Substitutions in a minibinder against a Ger(x)C family protein

An arginine projects from a helix at one end of this site, offering a positive charge beside an exposed strand edge. The target is a Ger(x)C family spore germination C-terminal domain-containing protein from Bacillaceae, and the binder is a 79-residue minibinder. Every structure and every effect on binding here comes from computer prediction, not measurement.

Target: MIKKGENSVCEFVGGAVIKNGKMVEVINPDETLLYNAFNDESNQGKIEVLDEGSVMILGNRMNHASSIIDGRPHFHSDLRLSVMVLETKGEASREEIKEALTALLLERYDRMFSKIQSSEADILGIGQYFRKEISREELKKWRSKYYPELVFTQDIVINIQNEGNLRMPSDKES

Starting binder: STKENFEEMEKILKEAIKALKELAKKVKDPEVKKEIRRAIYKAYILLYKVKDKLRKNDYDDFDFFIFIPVFKFYKKKSS

The binder's strand pairs with that edge, with two helices alongside. All substitutions are in the binder. Each variant is made from, and compared with, the working design, the best so far.

1. Q: Binder Arg38 hydrogen-bonds to the target's Ser42 backbone, while Ile68 pairs with target Gly14 and lies against Gly15 and Ala16. Would Arg38Asp/Ile68Thr be expected to raise or lower binding? A: Lower it greatly, most likely, and no reliable pose emerges. Placing an acid near target Glu41 or making the strand more polar could be responsible.

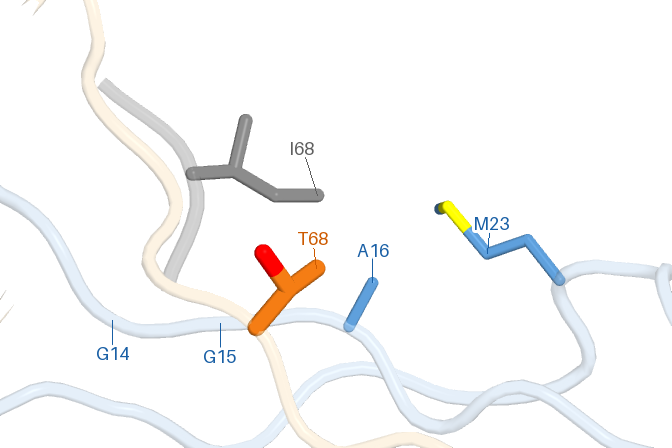
Ile68Thr laid onto the earlier pose near target Gly14, Gly15 and Ala16, with the old side chain gray, the new one orange and target residues blue. Dashes in these pictures mark polar contacts in a single prediction; some don't hold up in repeat predictions, and the text doesn't count them.

2. Q: Binder Phe64 pairs with and rests on target Ile18, and Phe73 touches target Ser8. Does binding rise after Phe64Leu/Phe73Glu? A: No, it is predicted to fall. The binder's placement becomes uncertain, and either lost ring might matter.

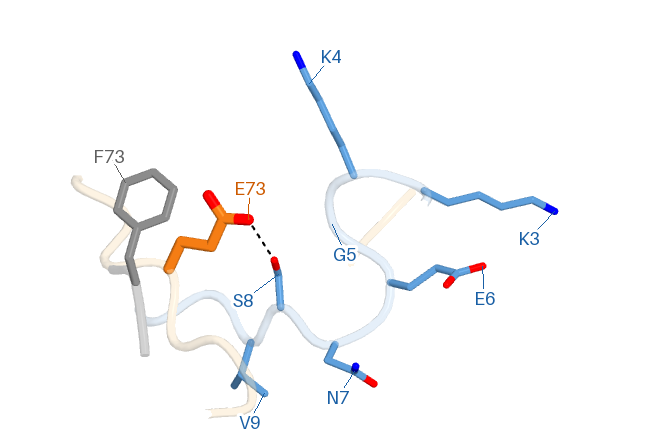
Phe73Glu beside target Asn7, Ser8 and Val9.

3. Q: Binder Asp63 forms a salt bridge with target Arg143 and hydrogen-bonds to the Asn20 and Asp122 backbones; Lys76 grazes target Asn7. What verdict describes binding after Asp63Tyr/Lys76Arg? A: Decline, predicted to be steep, with no dependable pose. Trading a small acid for a bulky ring seems the likelier cause, though it is not tested alone.

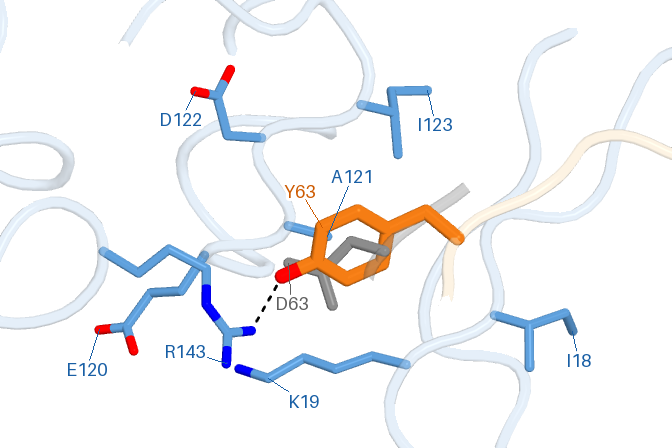
Asp63Tyr among target Lys19, Ala121, Asp122 and Arg143.

4. Q: Binder Asp61 also bridges to target Arg143 and hydrogen-bonds to Asn20, while Phe71 covers target Cys10. Would Asp61Asn/Phe71Tyr lose grip? A: Yes, its modelled grip loosens greatly, leaving the pose unresolved. The missing charge, the added hydroxyl or both may be at fault.

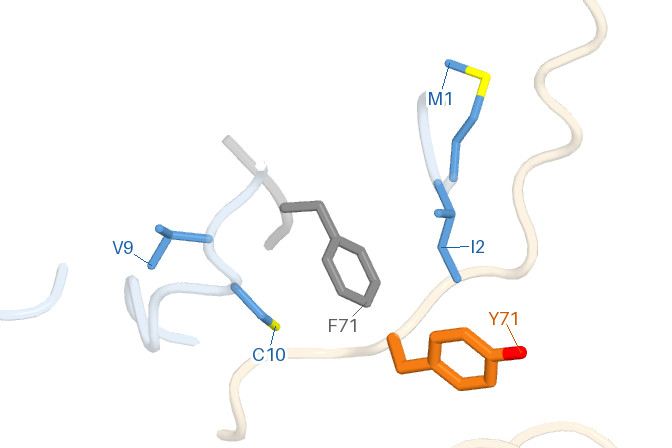
Phe71Tyr laid onto the earlier pose near target Val9 and Cys10.

5. Q: Binder Asn5, in the first helix, touches target Asn20. Lys42, in the second, hydrogen-bonds to target Asn36 and forms a salt bridge with Glu41. In the model, does Asn5Asp/Lys42Arg tighten or loosen the complex? A: It tightens it, and this becomes the working design. Both positions keep their partners; binder Ser1 gains a hydrogen bond to target Asn20 as Asp63 loses one. Arginine's broad charged group may span its two partners better, but neither substitution can be credited alone.

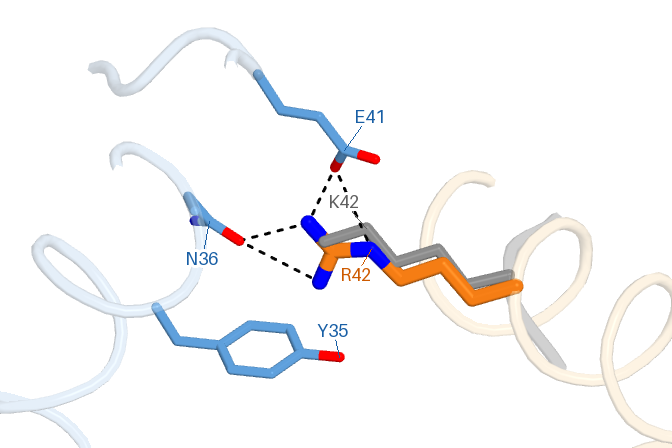
Lys42Arg beside target Tyr35, Asn36 and Glu41.

6. Q: Binder Arg38 now forms a salt bridge with target Glu41 besides its bond to Ser42. Is binding impaired by Arg38Met? A: Yes, the prediction is weaker binding. Methionine only brushes Glu41, probably because it offers length without charge or a hydrogen-bond donor.

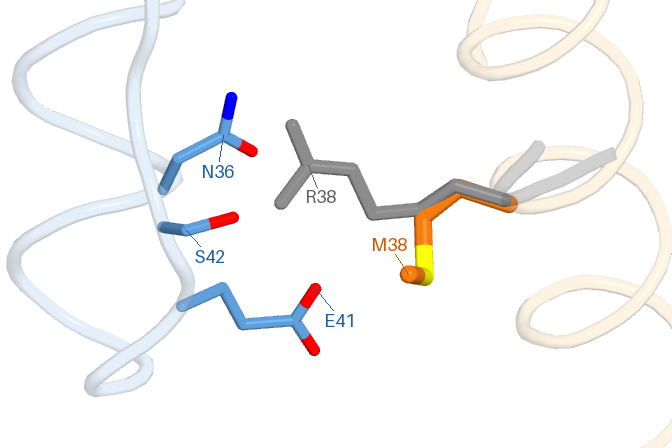
Arg38Met near target Asn36, Glu41 and Ser42.

7. Q: Binder Glu31, in the second helix, just reaches target Gln44. Should Glu31Asp raise or lower binding? A: Neither; predicted binding is about the same, and Glu31 stays. The shorter acid makes no lasting contact, suggesting that the original contributed little.

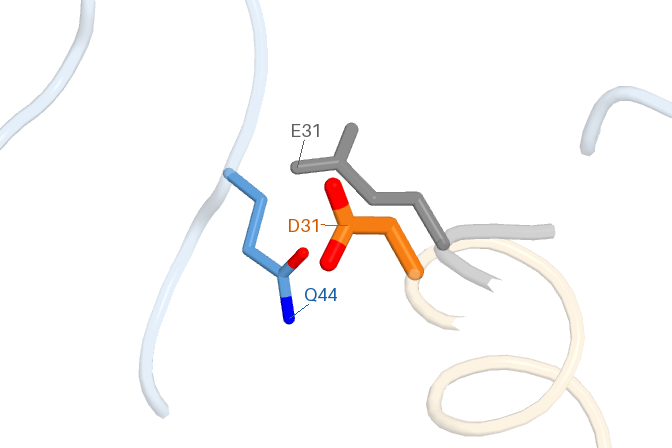
Glu31Asp near target Gln44.

8. Q: Binder Asp63 bridges to target Arg143, and Phe65 nestles among target Gly15, Ala16, Ile27, Tyr35 and Ile123. Does binding rise after Asp63His/Phe65Ala? A: No, it falls in the model. Histidine keeps the hydrogen bond to target Asp122 and touches Arg143, but forms no salt bridge. Alanine reaches only Tyr35, and binder Ile68 slips off target Gly15 and Ala16. Lost charge and an underfilled pocket are both plausible causes.

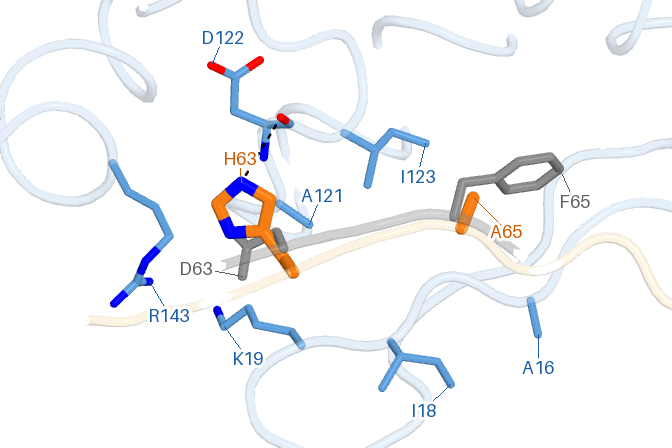
Asp63His/Phe65Ala near target Ala16, Asp122, Ile123 and Arg143.

9. Q: Binder Ile12 rests on target Gly21, while Tyr74 contacts target Val9 and hydrogen-bonds to Glu11. What does Ile12Gln/Tyr74Asn do to predicted binding? A: Decline. Glutamine scarcely meets Gly21, and binder Asp5 and Glu8 lose their contacts nearby. Asparagine shifts to target Glu6 and Asn7, forming a backbone hydrogen bond with the latter. That apparently fails to offset the packing lost.

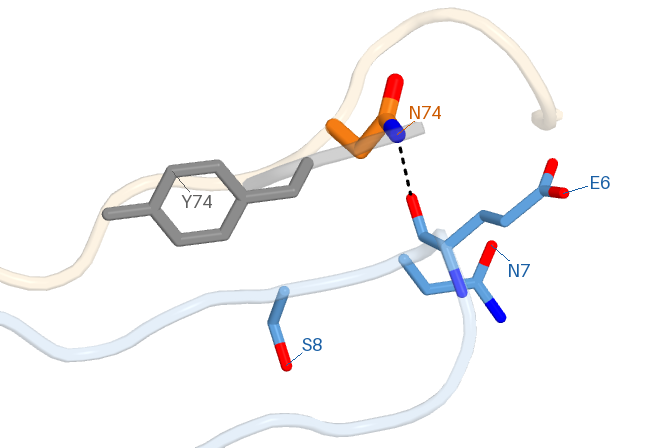
Tyr74Asn near target Glu6, Asn7 and Ser8, with the old binder laid onto the new pose.

10. Q: Binder Asp63 holds target Arg143 and the Asp122 backbone. Would Asp63Pro lose grip? A: Yes, its grip is expected to loosen. Proline still touches target Lys19, Ala121 and Arg143 but makes neither polar link, and binder Arg38 loses its bridge to Glu41. This single substitution suggests that packing cannot replace the acid here.

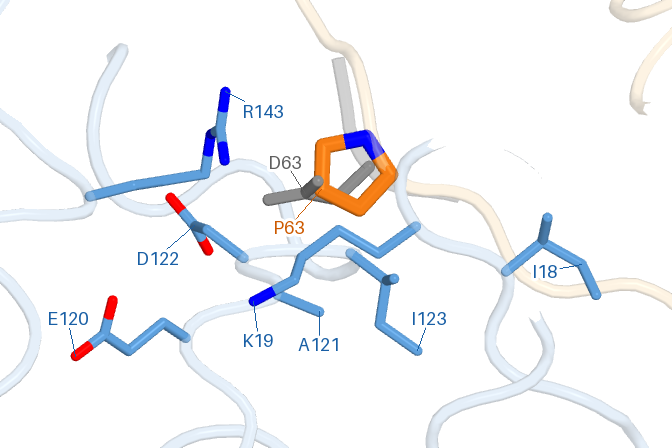
Asp63Pro among target Lys19, Ala121, Asp122 and Arg143.

11. Q: Binder Phe65 occupies the largely nonpolar pocket lined by target Ile27, Tyr35 and Ile123. Does Phe65Leu tighten or loosen the modelled complex? A: It tightens it greatly, and Leu65 joins the working design. Leucine keeps all the ring's partners and adds target Val17. A branched, flexible side chain probably fits this pocket better than a flat ring.

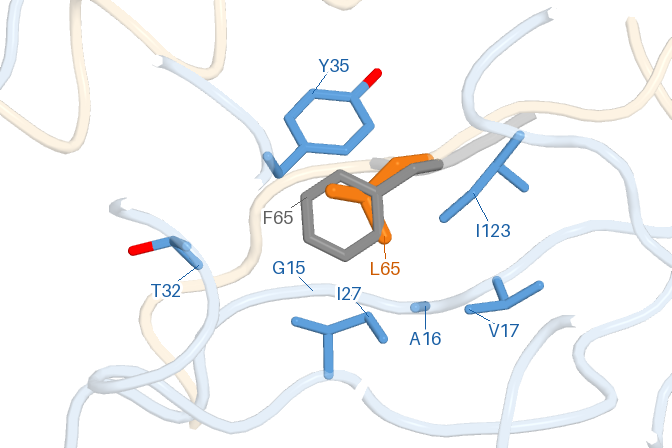
Phe65Leu among target Val17, Ile27, Tyr35 and Ile123.

12. Q: Binder Pro69, within the strand, lies against target Phe12. Is binding impaired by Pro69Val? A: Yes, severely, according to the prediction. Valine also lies against Phe12, so the contacts do not explain it. Proline's ring may hold the backbone in a shape that suits the target.

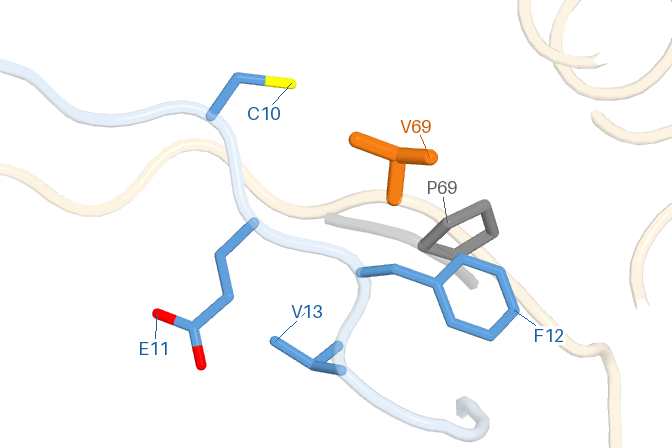
Pro69Val beside target Glu11, Phe12 and Val13.

13. Q: Binder Ser78, in the tail, has no stable target contact. Would Ser78Gln raise or lower binding? A: Neither; it would likely change little, and Ser78 stays. Glutamine finds no partner either, as expected away from the interface.

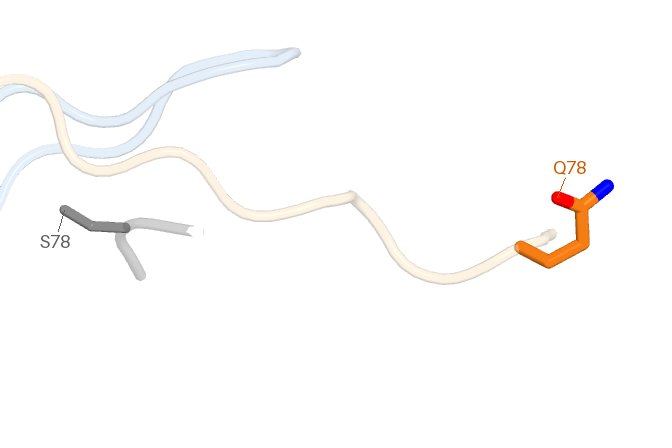
Ser78Gln, with the old binder laid onto the new pose and no target residue close enough to draw.

14. Q: Binder Ile66 pairs with target Ala16 and touches Ile18, while Ile68 pairs with target Gly14. Does binding rise after Ile66Val/Ile68Val? A: No, predicted binding falls sharply, and no trustworthy pose remains. Valine suits strands, but losing a carbon at each position may thin the packing that supports this one.

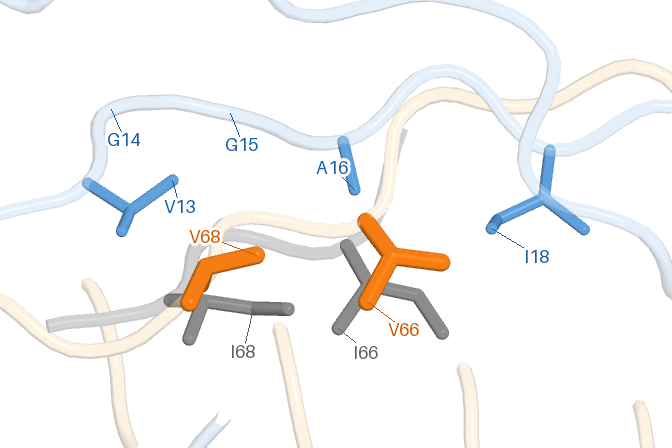
Ile66Val/Ile68Val along target Gly14, Ala16 and Ile18.

15. Q: Binder Lys34 hydrogen-bonds to target Gln44, and Phe67 now leans on target Thr32 and Tyr35. Which word sums up binding after Lys34Arg/Phe67Ile? A: Decline, and the computed drop is large. Arginine only skims Gln44, while isoleucine contacts target Phe12 in place of the helix. Either the lost hydrogen bond or the shorter reach at 67 could account for it.

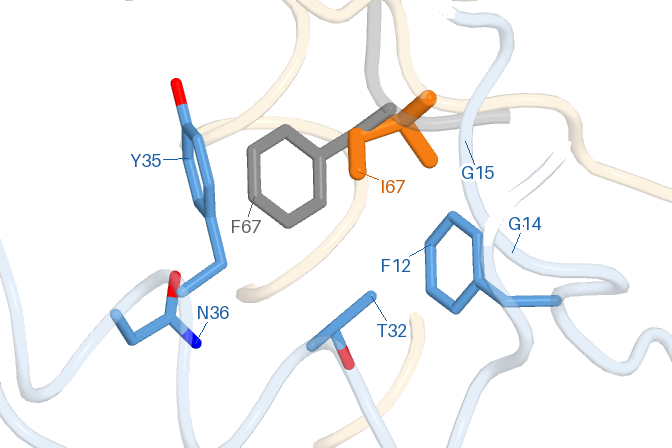
Phe67Ile near target Phe12, Thr32 and Tyr35.

16. Q: Binder Phe64 and Ile68 pair with target Ile18 and Gly14, respectively. Would Phe64Leu/Ile68Leu lose grip? A: Yes, its predicted grip loosens drastically, with no settled pose. Both positions stay hydrophobic, so shape probably matters, though their effects cannot be separated.

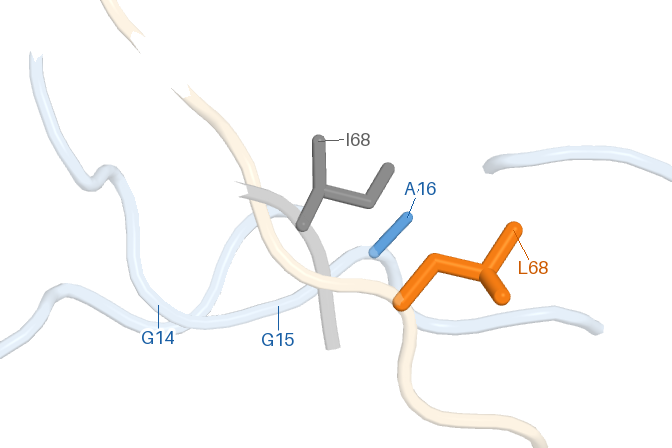
Ile68Leu laid onto the earlier pose beside target Gly14, Gly15 and Ala16.

17. Q: Binder Phe64 and Ile66 both press on target Ile18. In the model, does Phe64Val/Ile66Leu tighten or loosen the complex? A: It loosens it greatly, and the binder cannot be placed reliably. A smaller side chain at 64 and altered branching at 66 may uncover Ile18.

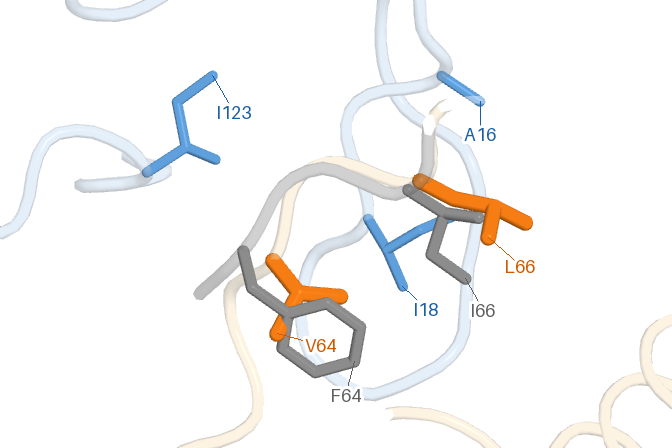
Phe64Val/Ile66Leu near target Ala16, Ile18 and Ile123.

The best design is variant 11, carrying Asn5Asp/Lys42Arg/Phe65Leu. It is predicted to bind far better than the start, with a confidently modelled interface.

Final binder: STKEDFEEMEKILKEAIKALKELAKKVKDPEVKKEIRRAIYRAYILLYKVKDKLRKNDYDDFDFLIFIPVFKFYKKKSS

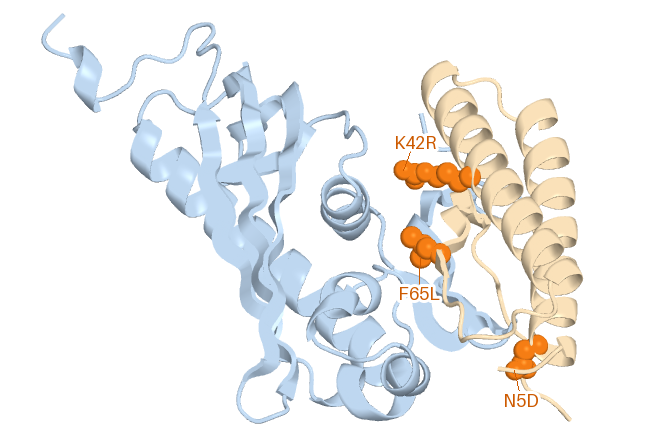
The whole final complex, with the target pale blue, the binder pale orange and side chains that differ from the start as orange spheres.

The predictions favor a binder whose positions 64, 66, 68, 70 and 72 pair backbone to backbone with target Ile18, Ala16, Gly14, Glu11 and Val9. Along this strand they favor leucine at 65, in the pocket by target Val17 and Tyr35, and proline at 69, against target Phe12. Phe64, Ile66, Phe67, Ile68 and Phe71 are best retained, although each was changed only alongside another residue.

Around the strand, they favor complementary charges: binder Asp63, and probably Asp61, facing target Arg143, and arginines at 38 and 42 facing target Glu41. The gain with Arg42 is shared with Asp5. Binder positions 31 and 78 tolerate the substitutions tried. What the predictions disfavor is removing the charge at 38 or 63, or assuming that similar hydrophobic residues are interchangeable along the strand.